A tyrosine sits on a helix of the target, one turn from a second tyrosine, with strands on one side and charged residues on the other. This is the site on bacterial hypoxanthine phosphoribosyltransferase, a purine salvage enzyme.

Target sequence: MKNDIERILYSEEEIRGKIKELGSRIAKDYAGKDVIFIGILKGSVMFMSDLLKEVNIPCRMDFMAVSSYGNSAVTSGVVRILKDLDFEIRDKDIIIVEDIIDSGVTLQYLIKYLKARKPRSVEIACLLNKPERRKVEIPVKYLGYDVPDYFLVGYGLDYAEKYRNLPYIAVLKEEIYK

Starting binder, a 73-residue minibinder: GDDGLDPDEVLDELDARLPDADPAEAFELAFEVVVEYFSAIYDRLSEEEANRREREFKRAFRRRYGSRFPFVD

Co-folded model of the target and the binder:
Amino acid sequence: MKNDIERILYSEEEIRGKIKELGSRIAKDYAGKDVIFIGILKGSVMFMSDLLKEVNIPCRMDFMAVSSYGNSAVTSGVVRILKDLDFEIRDKDIIIVEDIIDSGVTLQYLIKYLKARKPRSVEIACLLNKPERRKVEIPVKYLGYDVPDYFLVGYGLDYAEKYRNLPYIAVLKEEIYK
Amino acid sequence: GDDGLDPDEVLDELDARLPDADPAEAFELAFEVVVEYFSAIYDRLSEEEANRREREFKRAFRRRYGSRFPFVD
């Protein structure tokens, strides 16, 4: 796996420091509120797990499993929901946790889907943002890093279900994915 | 139906509109029907009743459209 890596973009230590910063901000902003974190499987697992350890207030967690249906990553916000929420969210404060946002189209549909259930608020915590890939406007309140349009793996990010378990975020060598 | 929240009546109306829509339009229409239904039940009903109606609607929707519109679980 390490031989497939062109370079480390964010080390494990850098990610840890960023997550402490984000977790502290969230804890301050949501003190005294009934907050539920919703991780978007599978890529958000590493980020979600480490983030919640830094949010030192009472909170709940849940997950959704979603995918683009068919060949829609570029063309439409086609959404397949494989697992919906276990908790009712009416009148709750919601933070959606994503590993990376590129086009934002699938996330836009997911936000509409969740808002229909009348939560009190919906905000986004996102570790990586690819603004060059964006097709829709999505405000991100808790953002880790803006990144160039590199092919990234590690810390939950995969290529063909590989590399998720790397403890850092890295640029994958071009010969691996092309 | 009598309260406008009968899943089969709502989905019968969707069925009537789908033949006139191209694939992208059909997907958006179906998605909007789901979102509007959830919004209506959570606006009008108690939490317990809204949850029950959501499950009934999801079941009816999956029965008709599960392979075509896989955005309810």

Binding has not been measured; all structures and effects here are computed predictions. Each step swaps binder residues in the parent, the best design up to that point.

## Step 1: positions 27, 31, 38, 70

When F to D at position 27, F to M at 31, F to M at 38 and P to K at 70 enter the parent, predicted binding is greatly weakened. The parent's phenylalanines cover target V78, Y109, K112, Y113 and A116, and its proline meets target Y69 and R80. The variant has no reliable placement, perhaps because so much nonpolar packing changes at once.

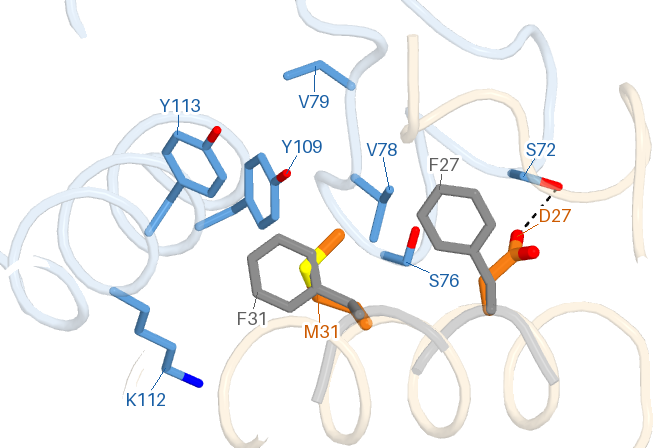
F to D at 27 and F to M at 31 near target V78, Y109 and Y113, with old side chains gray, new ones orange and target residues blue. Only one of the repeated predictions is pictured each time, with dashes for its possible hydrogen bonds; the discussion ignores those that don't recur across predictions.

## Step 2: position 39

Modelled binding after S to D at position 39 is worse than the parent's. The serine, on helix 2, hydrogen-bonds to target K118. Aspartate might seem a natural partner for lysine, but its placement is uncertain. Binder D43 already pairs with that lysine, so another acid may crowd it.

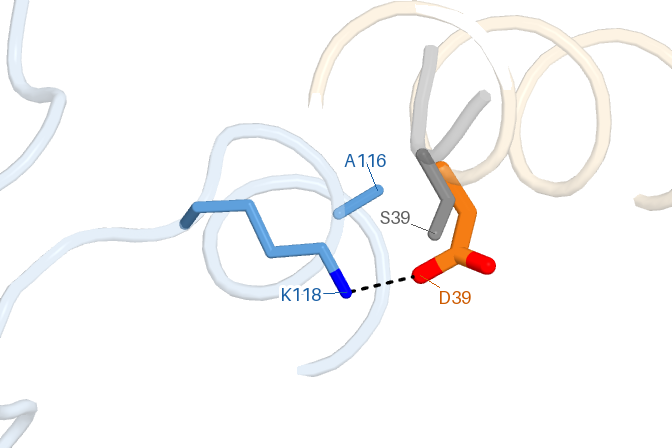
S to D at 39 beside target A116 and K118.

## Step 3: positions 34, 38, 67, 71

With V to L at position 34, F to E at 38, S to Q at 67 and F to Q at 71, predicted recognition is far poorer. No dependable complex emerges. Putting a charge where binder F38 covers target Y113 and A116 is a plausible cause, though it is not isolated.

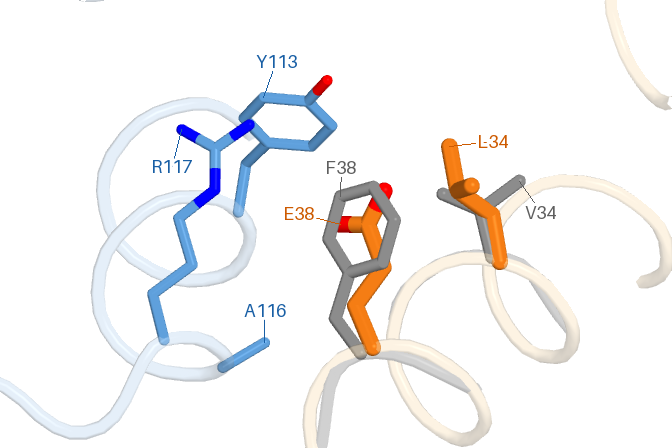
F to E at 38 and V to L at 34, overlaid on the parent's pose near target Y113, A116 and R117.

## Step 4: positions 35, 45, 51, 70

The variant with V to A at position 35, L to I at 45, N to Q at 51 and P to I at 70 probably binds far less strongly, by prediction. Binder V35 and N51 only graze the target, whereas L45 and P70 make backbone hydrogen bonds involving target R90 and I81, respectively. The new arrangement is unresolved; altered loop shapes may contribute.

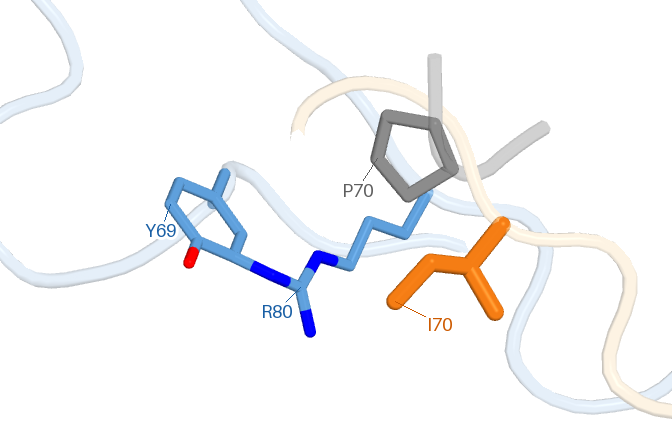
P to I at 70 beside target Y69 and R80.

## Step 5: position 45

When L to W at position 45 is introduced alone, predicted binding drops sharply. The leucine, between helices 2 and 3, has only a backbone hydrogen bond with target R90. The variant cannot be placed reliably, and that contact does not explain why, although a bulky ring could distort the turn.

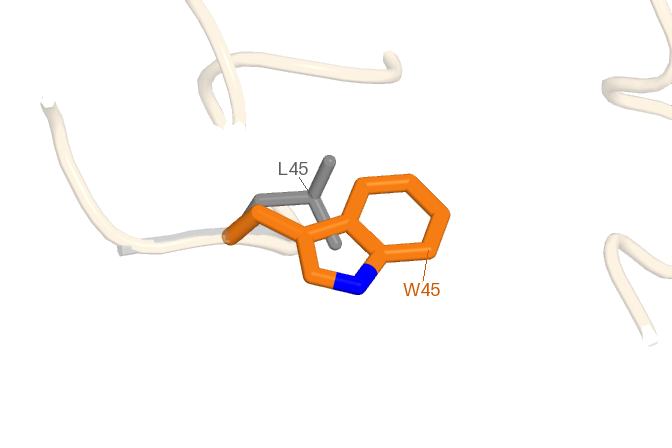
L to W at 45, with no target residue close enough to draw.

## Step 6: position 28

Computed binding after E to Q at position 28 is worse than the parent's. Glutamine keeps the helix 2 hydrogen bond to target Y109 but stops resting against it. Binder S67 loses its backbone bond with target Y69, while binder S39 and D43 gain packing against target A116 and K118. The charged carboxylate may be the better partner for the tyrosine hydroxyl.

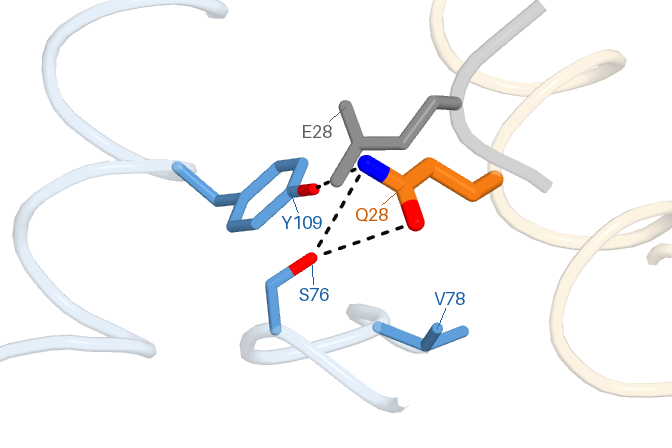
E to Q at 28 near target S76, V78 and Y109.

## Step 7: positions 38, 45

In the variant with F to D at position 38 and L to W at 45, predicted recognition is much poorer, and the docking is uncertain. Aspartate is ill suited to covering target Y113 and A116, but the tryptophan alone already costs heavily, so the acid's share is unknown.

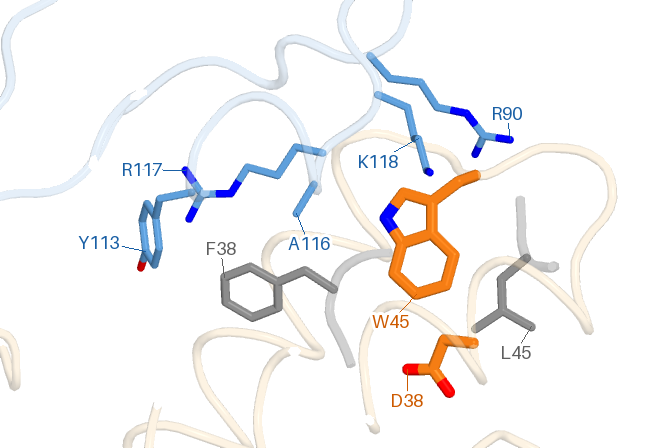
F to D at 38 and L to W at 45, overlaid on the parent's pose near target R90, Y113 and A116.

## Step 8: position 34

The variant with V to R at position 34 is expected to bind far less strongly. The valine, on helix 2, just brushes target Y113. Arginine yields no trustworthy arrangement, which suggests that a long, charged side chain fits poorly beside this ring.

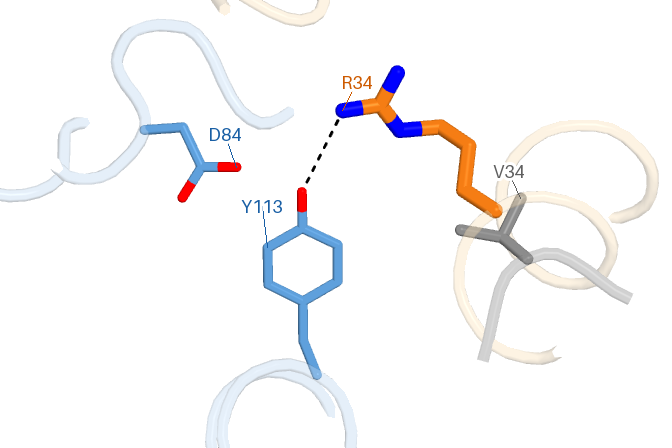
V to R at 34 near target D84 and Y113.

## Step 9: positions 28, 43, 54, 58

When E to K at position 28, D to E at 43, E to M at 54 and K to E at 58 are combined, modelled binding is greatly weakened. In the parent, binder D43, E54 and K58 form salt bridges with target K118, R117 and D84, respectively. The variant has no settled position; removing helix 3's complementary charges is one possible reason.

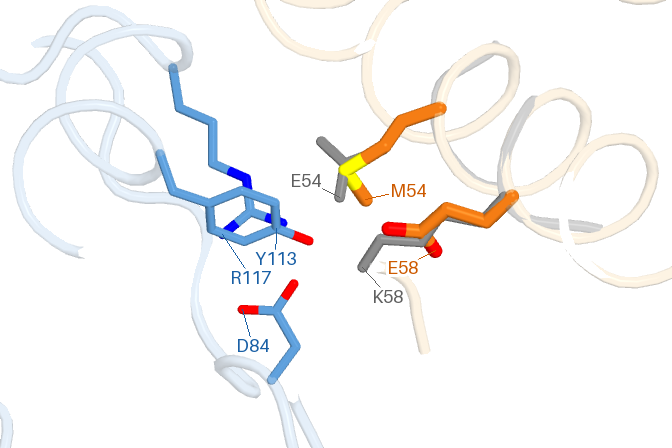
K to E at 58 and E to M at 54, overlaid on the parent's pose near target D84 and R117.

## Step 10: positions 43, 45, 54, 73

Predicted binding after D to E at position 43, L to R at 45, E to D at 54 and D to E at 73 is far worse. The acids keep their charge but change reach, which could disrupt bonds to target K118, R117 and the D84 backbone. With no dependable model, the arginine is equally suspect.

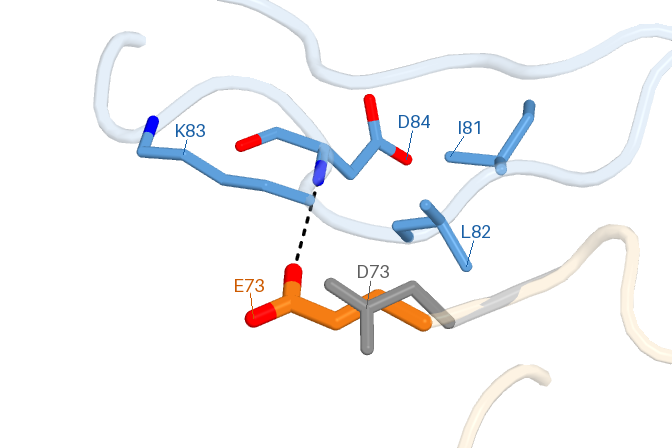
D to E at 73 near target L82, K83 and D84.

## Step 11: positions 47, 58, 70, 71

With E to D at position 47, K to D at 58, P to V at 70 and F to D at 71, computed recognition is much poorer. The complex is ill defined. An acid replaces the partner of target D84, and another replaces a ring near target V79 and I81; either may be costly.

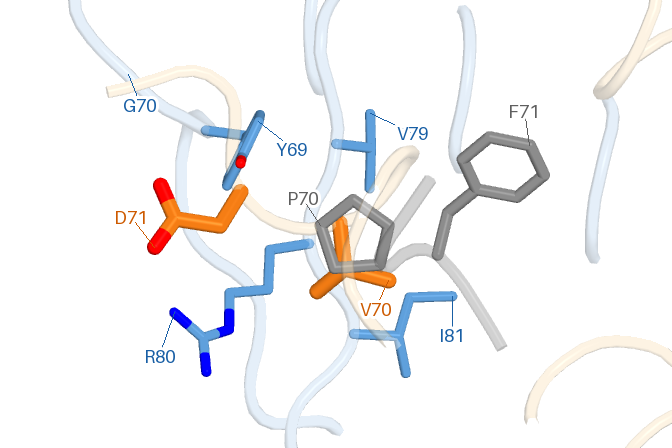
F to D at 71 and P to V at 70, overlaid on the parent's pose near target Y69, V79 and I81.

## Step 12: position 47

The variant with E to L at position 47 is predicted to bind less strongly. Leucine removes a like-charge pairing between helix 3 and target E88, and lies against both E88 and target R90. Binder R68 gains a backbone bond with target Y69, but binder F27 leaves target V78. Relieving the apparent repulsion does not pay here, possibly because leucine suits these charged surroundings poorly.

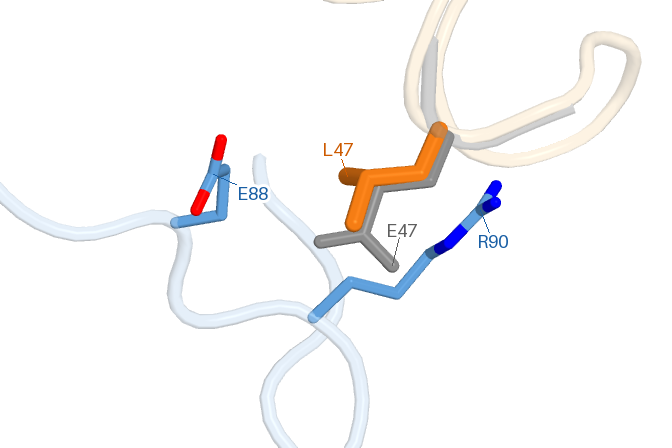
E to L at 47 beside target E88 and R90.

## Step 13: positions 39, 45, 58, 73

When S to A at position 39, L to F at 45, K to L at 58 and D to R at 73 are introduced, predicted binding falls steeply. Alanine cannot keep serine's hydrogen bond to target K118, nor leucine the salt bridge to target D84. The placement is doubtful and no swap can be singled out. The starting design remains the parent.

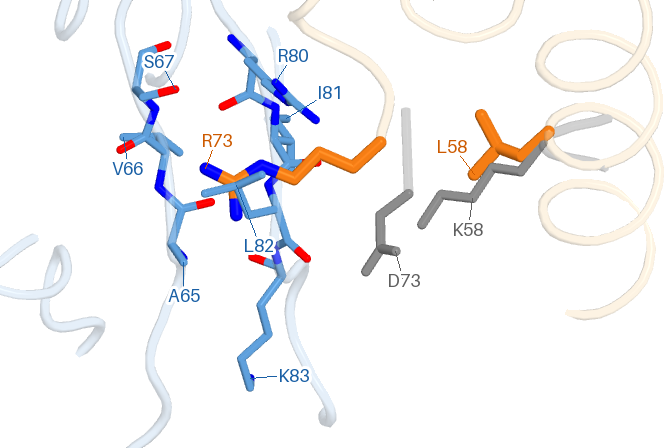
D to R at 73 and K to L at 58, overlaid on the parent's pose near target R80, I81 and L82.

## Step 14: positions 34, 71

Modelled binding after V to T at position 34 and F to L at 71 is better than the parent's. Threonine, close to valine in shape, still grazes target Y113. Leucine in the final loop keeps light contact with target V79 and I81 but leaves Y113, and binder S67 loses its backbone bond with target Y69. These contacts do not explain the gain. Both swaps carry forward.

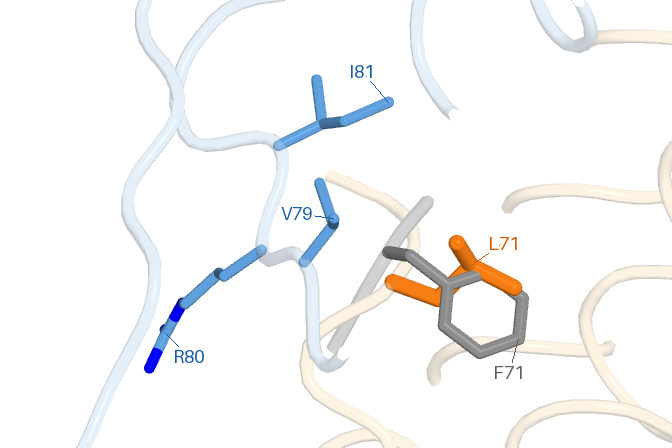
F to L at 71 beside target V79, R80 and I81.

## Step 15: position 56

In the variant with E to R at position 56, predicted recognition improves over the parent. Neither residue steadily contacts the target, so the effect is presumably indirect, perhaps through helix 3 or overall charge. Binder F27 gains contact with target V79 and R80, while binder F31 loses target K112. The arginine stays.

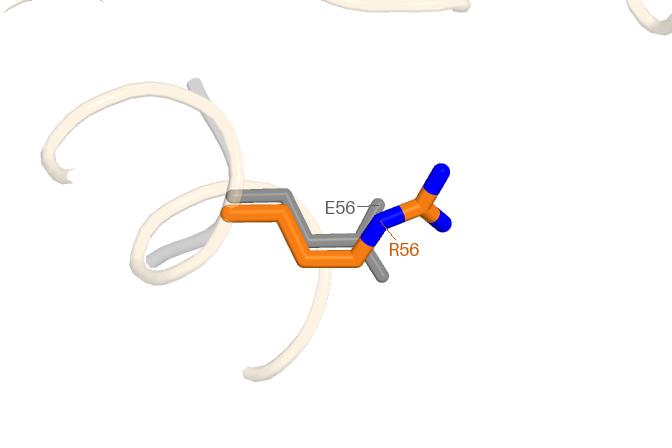
E to R at 56, with no target residue close enough to draw.

## Step 16: positions 27, 34, 38, 73

The variant with F to V at position 27, T to I at 34, F to I at 38 and D to Q at 73 is expected to bind far more strongly. Valine keeps target Y69 and V78 but releases V79 and R80. Binder I34 skims target Y113, I38 retains target Y113, A116 and R117, and Q73 settles against target L82. Binder P23 now reaches target V74, and binder F31 adds target V79 and K112. Smaller branched side chains may let helix 2 seat better, though no swap earns individual credit. All four are kept.

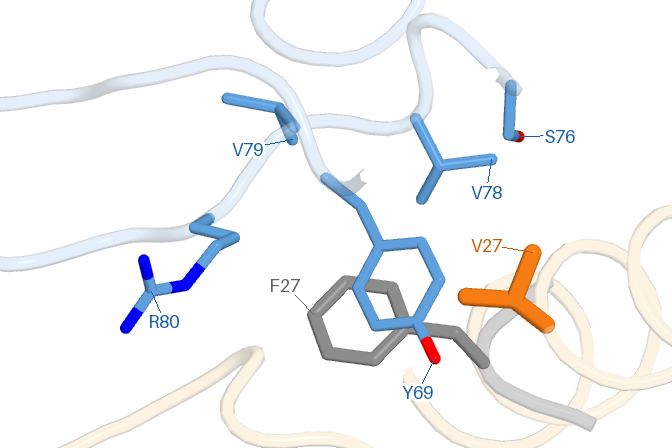
F to V at 27 near target Y69, V78, V79 and R80.

## What the target wants

The last variant is the overall best, with a confidently modelled interface and far better predicted binding than the start.

Final sequence: GDDGLDPDEVLDELDARLPDADPAEAVELAFEVIVEYISAIYDRLSEEEANRRERRFKRAFRRRYGSRFPLVQ

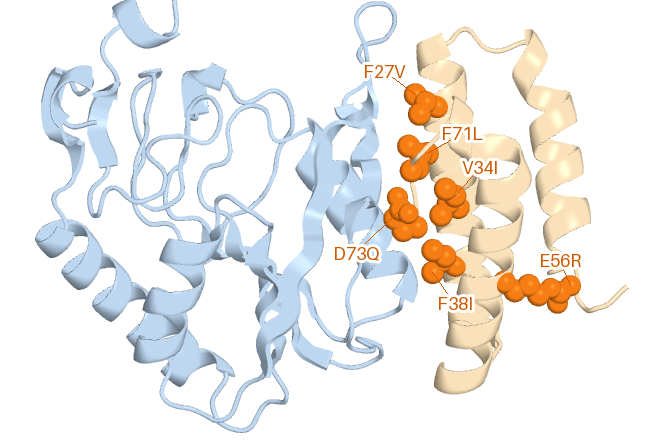
The final complex, with the target pale blue, the binder pale orange and side chains that differ from the start as orange spheres.

The predictions favor a nonpolar helix 2 face: binder F31 across target V78, V79, Y109, K112 and Y113, with branched residues at 27, 34 and 38. Binder P70 and L71 meet the target's strands through packing and backbone bonds, with Q73 against target L82.

Around this core, the best model keeps binder E28 bonded to target Y109, and S39 and Y42 against target K118. Salt bridges join binder E32, D43, E54 and K58 to target K112, K118, R117 and D84, respectively, although none is tested alone. Arginine is favored at binder position 56, away from the interface.

Single swaps argue against glutamine at 28, arginine at 34, aspartate at 39, tryptophan at 45 and leucine at 47. Acids at 27, 38 and 71 also look unfavorable, but that evidence comes only from combined swaps.